Designing a minibinder for an archaeal NFYB/HAP3 family protein

The target is an NFYB/HAP3 family transcription factor subunit from Archaea.

Target sequence: MAEIPIAAADRIIRNVTGLRVGVDAAAALVEVLEKKGSQLSIEAGKLSKHARRKTVKADDIKLAAERLGM

Starting binder: SKKKKEEEEEDEEEEEEELTEEQEELFDRLSEAIIKMFIYEEFGEGLSKKEKKKIVKDAEKQYEKLLKAGVSSKRYAILSVLAFHLVDEFENS

A model of the two together, with the target as the first chain:
């Protein structure tokens, strides 16, 4: 489930590092970021629901990151 | 607005919402800002505090525009969570 465009990852990696980027590398970066985002979202969502909210707030994300060791 | 009613009945949460060209650009810009923060955090290359602040400010602006634009909750949730987490790590690194 690629919410982050691989082409965007390719562009930024090249711009920031000046290195050539294999298509597998850009896809791997996207996968890493999407996994992090999904894990954080699931955990922050639980915290939001425990507070009886339907909106994830910044504190939910901070606490989720702490719980996940990030 | 007729299209909205039909989409609501078809469970819009599971289908990616059609984005305007402007919304797609905002999505792209936020994605780029997230990736940039991640790469600079990972590589540890020393950005000046001014450069970090500019990157964070841009990410925050794109995040707020997407929030106001009402982009699909799935894409919004993941990008928002990543943006906030990375801003926090990026400024505290």
């Amino acid at each position: 489930m690629a919410e982050i465009p691989i082409a965007a990852a390719d562009r930024i990696i090249r711009n920031v590092t000046g290195l050539r980027v294999g298509v597998d590398a850009a896809a791997a970066l996207v996968e890493v970021l999407e996994k992090k985002g999904s894990q954080l979202s699931i955990e922050a969502g639980k915290l939001s629901k425990h507070a009886r909210r339907k909106t994830v707030k910044a504190d939910d994300i901070k606490l989720a990151a702490e719980r996940l060791g990030m | 607005s007729k299209k909205k009613k039909e989409e609501e009945e078809e469970d819009e949460e599971e289908e990616e919402e059609e984005l305007t060209e402007e919304q797609e650009e905002l999505f792209d810009r936020l994605s780029e800002a997230i990736i940039k923060m991640f790469i600079y955090e990972e590589f540890g290359e020393g950005l000046s505090k001014k450069e970090k602040k500019k990157i964070v400010k841009d990410a925050e602006k794109q995040y707020e525009k997407l929030l106001k634009a009402g982009v699909s909750s799935k894409r919004y949730a993941i990008l928002s969570v990543l943006a906030f987490h990375l801003v926090d790590e990026f400024e505290n690194s």

All structures and mutation effects here are computed predictions, not laboratory measurements.

1. What do the mutations S31E and F38L do to the starting binder? It is predicted to bind far worse, so both are dropped. In the binder's first helix, Ser31 grazes target Ile4 and Pro5, while Phe38 rests against target Leu29 and Leu33. The variant has no reliable placement, perhaps because of the new charge near nonpolar residues or the missing ring.

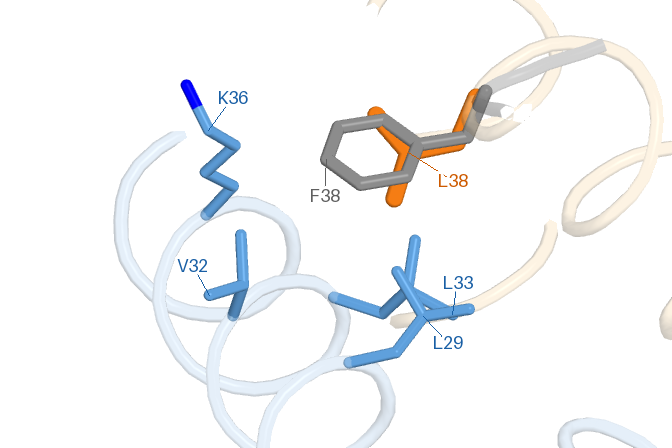
F38L beside target Leu29, Val32, Leu33 and Lys36, with the old side chain gray, the new one orange and target residues blue. In every panel, a dashed line is a polar contact in that particular model; the discussion ignores those that don't recur across predictions.

2. How do I35Y, K36W and F84Y fare? Predicted affinity falls sharply, and the starting binder stays. Its Ile35 nestles among target Ile4, Ala8, Ala9 and Ile12, its Lys36 brushes target Ile12 and Val16, and its Phe84 meets target Ala58, Ile61 and Lys62. The larger replacements may crowd these sites, but their positions cannot be modelled with confidence.

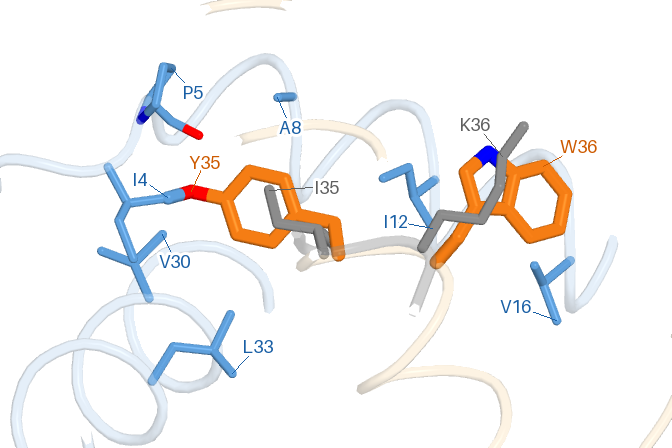
I35Y and K36W near target Ile4, Ala8, Ile12 and Val16.

3. What follows from K36L and F38Y? The pair is predicted to boost binding and gives the new working design. Binder Leu36 settles against target Ile12, which lysine only skimmed, plausibly a better nonpolar match. Binder Tyr38 keeps target Leu29 and Leu33 and also reaches target Lys36. Either mutation could be responsible.

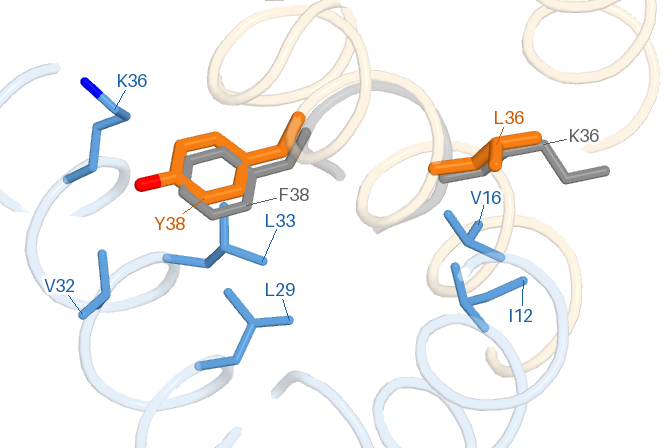
F38Y and K36L with target Ile12, Leu29, Leu33 and Lys36.

4. Do the loop mutations E8D and E10V matter? The variant is inferior by the score and is set aside. Binder position 8 has no lasting contact either way, and Val10 loses glutamate's faint touch on target Lys54. Elsewhere, binder Ile78 loses a backbone hydrogen bond to target Glu3, while binder Arg75 gains a hydrogen bond to that residue. These shifts offer no clear explanation.

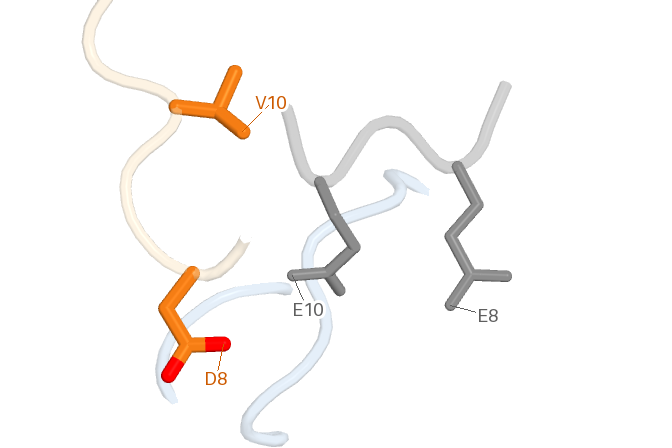
E8D and E10V, with the old binder laid onto the new pose and no target residue close enough to draw.

5. What about E6I, E12Q and F84W? Predicted affinity is about the same, and none is kept. The binder's loop positions 6 and 12 stay off the target, while its Trp84 meets target Ala58 and Ile61 just as phenylalanine does. The larger ring seems to add nothing.

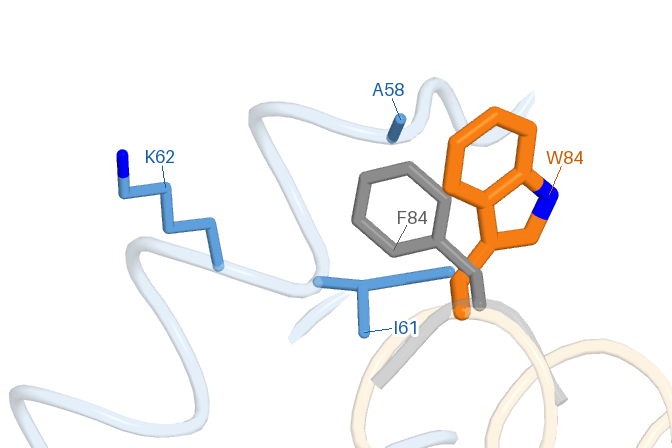
F84W beside target Ala58, Ile61 and Lys62.

6. How does the third helix take L82A, F84W and D88E? The binder is predicted to bind much worse, and the set is discarded. Beforehand, its Leu82 lies against target Leu33, Lys36 and Gly37, and its Asp88 forms a salt bridge with target Lys62. Afterwards no dependable complex emerges. Since F84W appears tolerated in trial 5, losing leucine's bulk is a plausible cause, though D88E may contribute.

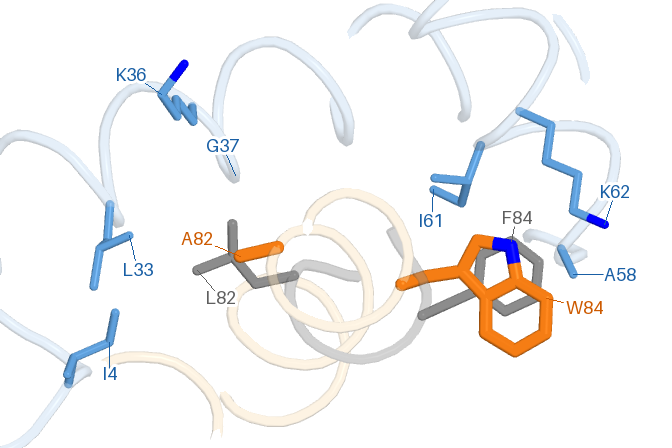
F84W and L82A with target Leu33, Lys36, Gly37, Ala58 and Ile61.

7. What happens with Y38F and I78L? Predicted affinity rises, and both join the working design. Binder Leu78 retains target Glu3 and Gly37 and adds Ile4 and Glu34, though the backbone hydrogen bond goes. Binder Phe38 trades target Lys36 for Val32. Leucine's different branching may fit better, but the restored phenylalanine could also help.

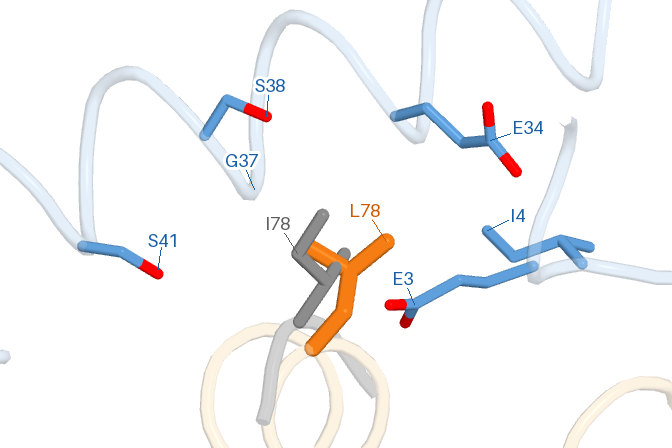
I78L among target Glu3, Ile4, Glu34 and Gly37.

8. Where do I35L, L36K and F38M lead? They are predicted to diminish binding greatly and are not adopted. The binder's Ile35 and Leu36 share target Ile12, and its Phe38 covers target Leu29, Val32 and Leu33. Altered shapes and a restored charge may spoil this nonpolar fit, although the new arrangement is too uncertain to tell.

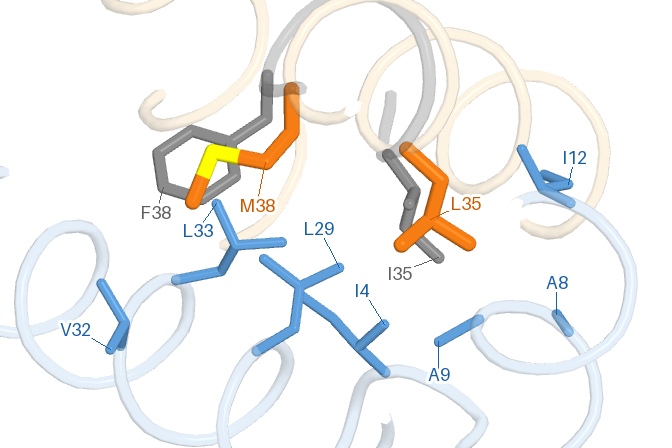
I35L and F38M near target Ala8, Ile12, Leu29 and Leu33.

9. What is the effect of E6I and L78F? This variant is predicted to bind worse, so the working design stands. Binder position 6 still has no steady contact, while Phe78 keeps leucine's partners and adds target Ser38. However, binder Asp28 loses its salt bridge to target Arg11, and binder Phe27 and Ser31 leave target Pro5. Accommodating the ring may disturb the first helix.

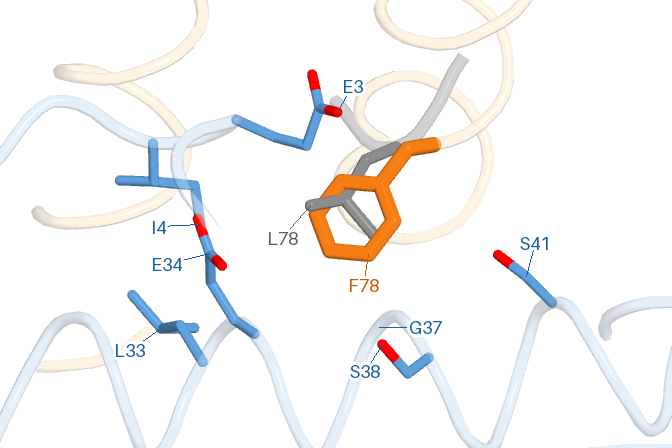
L78F beside target Glu3, Ile4, Glu34, Gly37 and Ser38.

10. How do S31V, F38P and V81S compare? They are far inferior by the score and are dropped. In the working design, Ser31 touches target Pro5, Phe38 covers the patch around target Leu29, and Val81 meets target Leu40 and Ile61. Proline can break a helix and serine offers less nonpolar surface than valine, which may be why the variant finds no convincing position.

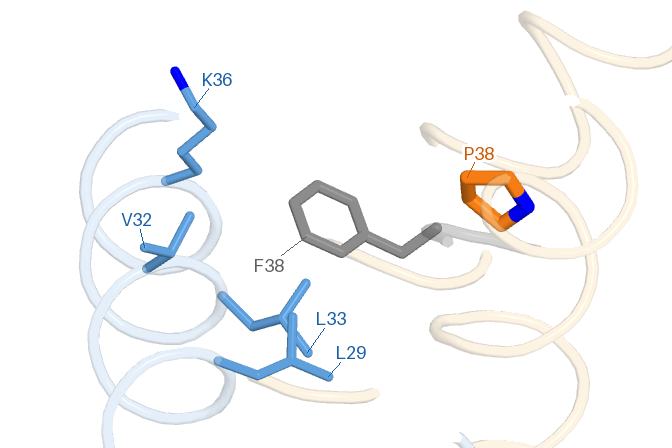
F38P facing target Leu29, Val32, Leu33 and Lys36.

11. What comes of E7L and F38W? Predicted affinity falls steeply, and neither is retained. Binder position 7 stays clear of the target. Binder Trp38 keeps phenylalanine's partners and adds target Lys36, but binder Ile35 loses target Ile4. Tryptophan may be too large to let its neighbours sit well.

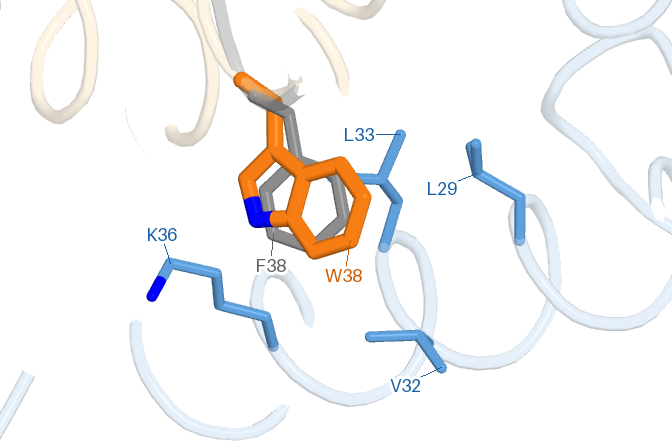
F38W with target Leu29, Val32, Leu33 and Lys36.

12. Do E6R and L36F change anything? They are predicted to diminish binding and are left out. Binder Arg6, like the glutamate before it, has no stable partner, while binder Phe36 extends from target Ile12 to Val16. The contacts do not explain the decline, but they show that touching more of the target need not help.

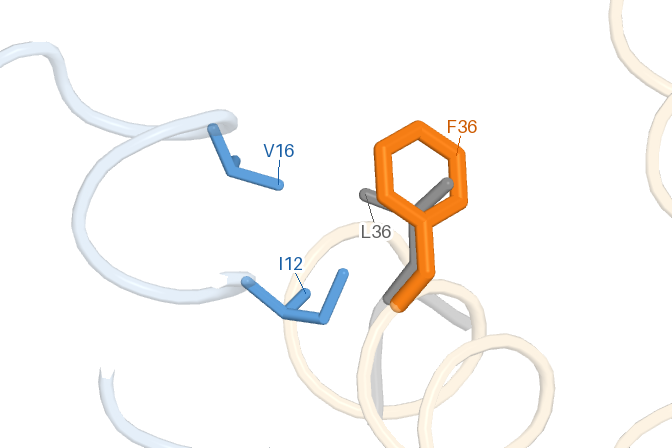
L36F beside target Ile12 and Val16.

13. What do E6K, F84I and H85Y bring? The result is roughly level by the score, so the working design is unchanged. Binder Lys6 stays off the interface, and binder Ile84 preserves contact with target Ala58 and Ile61. Binder Tyr85 adds target Ala65 to Leu40 and Met70, while binder Leu78 loses target Glu3. Gains and losses may cancel.

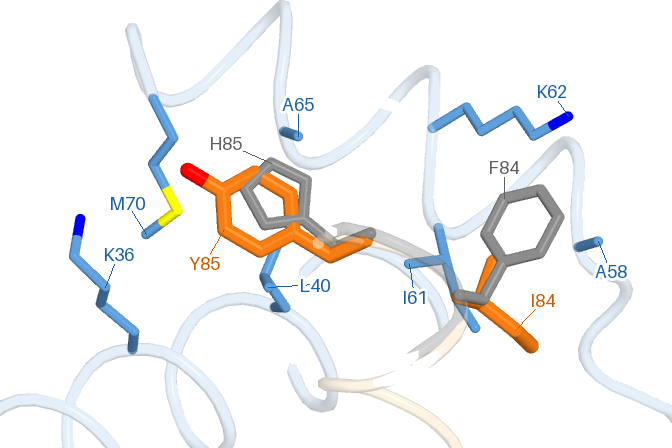
H85Y and F84I near target Leu40, Ala58, Ile61, Ala65 and Met70.

14. How does the binder respond to F27Y, E32I and H85G? It is predicted to bind far worse, and all are rejected. Its Phe27 had rested on target Glu3 and Pro5, its Glu32 had paired with target Arg11, and its His85 had met target Leu40 and Met70. No trustworthy complex remains. Removing a salt bridge and putting flexible glycine in a helix are both possible causes.

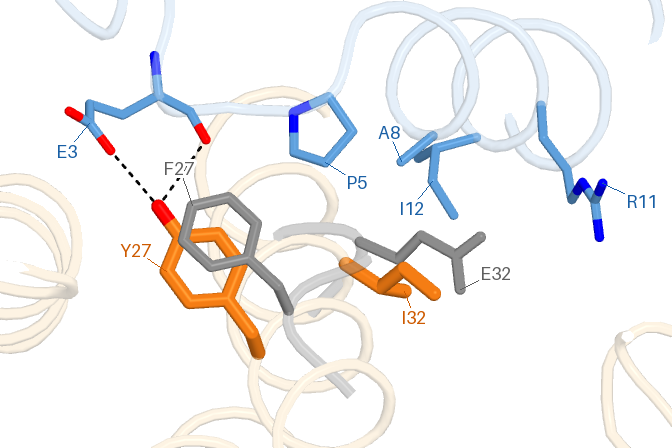
E32I and F27Y with target Glu3, Pro5, Ala8, Arg11 and Ile12.

15. And F27V, S31G and L82P? Predicted affinity falls a long way, so none carries forward. Binder Phe27 and Ser31 normally share target Pro5, and binder Leu82 lies over target Leu33, Lys36 and Gly37. The variant cannot be placed reliably. Smaller side chains may leave gaps, and glycine and proline may destabilize the helices.

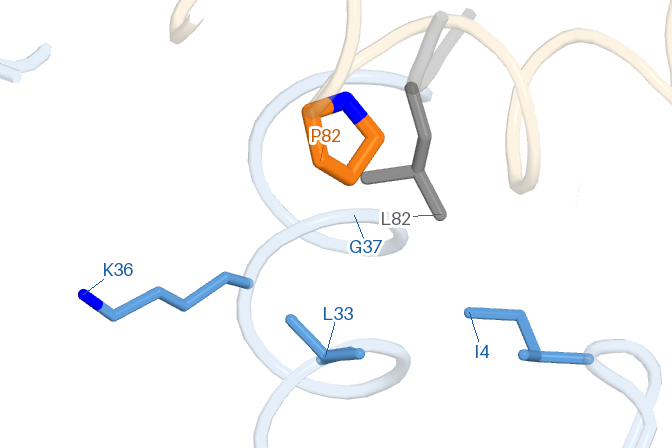
L82P near target Ile4, Leu33, Lys36 and Gly37.

16. What results from L19M, E25A and F84I? The variant is superior by the score and becomes the working design. Binder positions 19 and 25 make no lasting contact before or after. Binder Ile84 keeps target Ala58 and Ile61, and binder His85 now reaches target Ala65. That may help, but trial 13 has F84I and a similar contact without a gain, so the cause is unresolved.

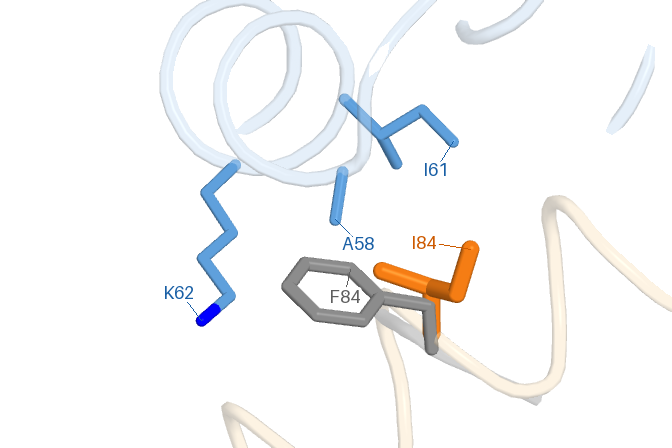
F84I beside target Ala58, Ile61 and Lys62.

17. How do D28S, Y40R and R75E play out? They are predicted to diminish binding severely and are discarded. Binder Asp28 had formed a salt bridge with target Arg11 and binder Tyr40 had covered target Val16, while binder Arg75 had no steady partner. The new placement is uncertain, but losing the charge pair or putting a charge beside valine could be costly.

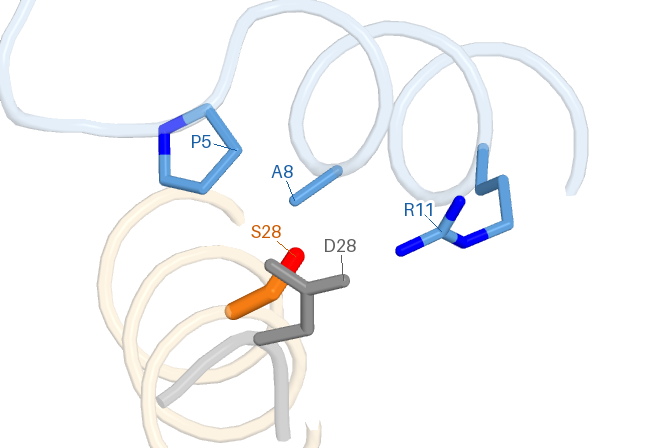
D28S near target Pro5, Ala8 and Arg11, with the variant laid onto the earlier design's pose.

18. What difference do I35T and D88E make? The binder is predicted to bind worse, and neither is kept. Its Thr35 holds target Ala9 and Ile12 but trades Ala8 for Leu33, while its Glu88 gains a salt bridge with target Lys62. A smaller, polar residue at a nonpolar site may outweigh that pairing.

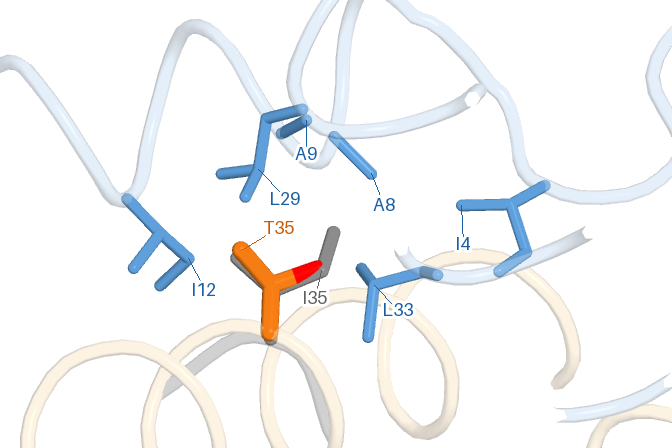
I35T among target Ala8, Ala9, Ile12 and Leu33.

19. Do E13I and E18P have an effect? Predicted affinity holds about steady, and the working design stays. Neither of these binder loop positions engages the target before or after, which probably explains the tolerance.

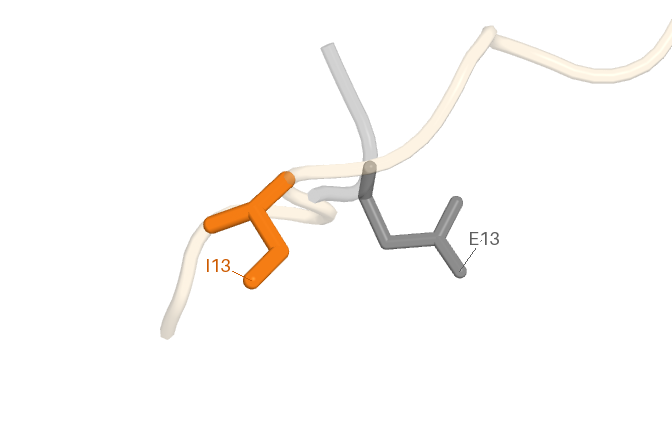
E13I, with no target residue close enough to draw.

The best design overall comes from trial 16 and is predicted to bind far better than the start. It carries L19M, E25A, K36L, I78L and F84I, with position 38 back at phenylalanine.

Final binder: SKKKKEEEEEDEEEEEEEMTEEQEALFDRLSEAIILMFIYEEFGEGLSKKEKKKIVKDAEKQYEKLLKAGVSSKRYALLSVLAIHLVDEFENS

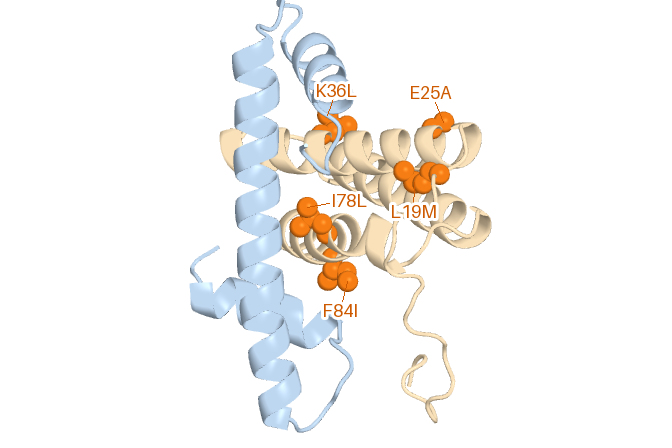
The final complex, with the target pale blue, the binder pale orange and side chains that differ from the start as orange spheres.

For this target, the predictions favor closely fitted nonpolar side chains on the binder's first and third helices. On the first, these are Ile35 against target Ala8, Ala9 and Ile12, Leu36 against target Ile12, and Phe38 against target Leu29, Val32 and Leu33, where tyrosine also appears acceptable. Binder Phe27, Ile39 and Tyr40 extend this surface. On the third, they favor Leu78 and Leu82 around target Gly37, supported by Leu79 on target Ile4 and by Val81 and His85 on target Leu40. Binder position 84 is more permissive, accepting isoleucine, phenylalanine or tryptophan.

The favored designs also keep acidic binder residues opposite positive target charges: Asp28 and Glu32 facing Arg11, and Asp88 near Lys62. Because mutations come in groups, individual roles are inferences. Even so, the predictions argue against removing the acids facing Arg11, replacing binder Ile35, shrinking binder Leu82, or putting proline or glycine in the contact helices. They also discourage extra bulk in the form of phenylalanine at binder positions 36 and 78 or tryptophan at 38.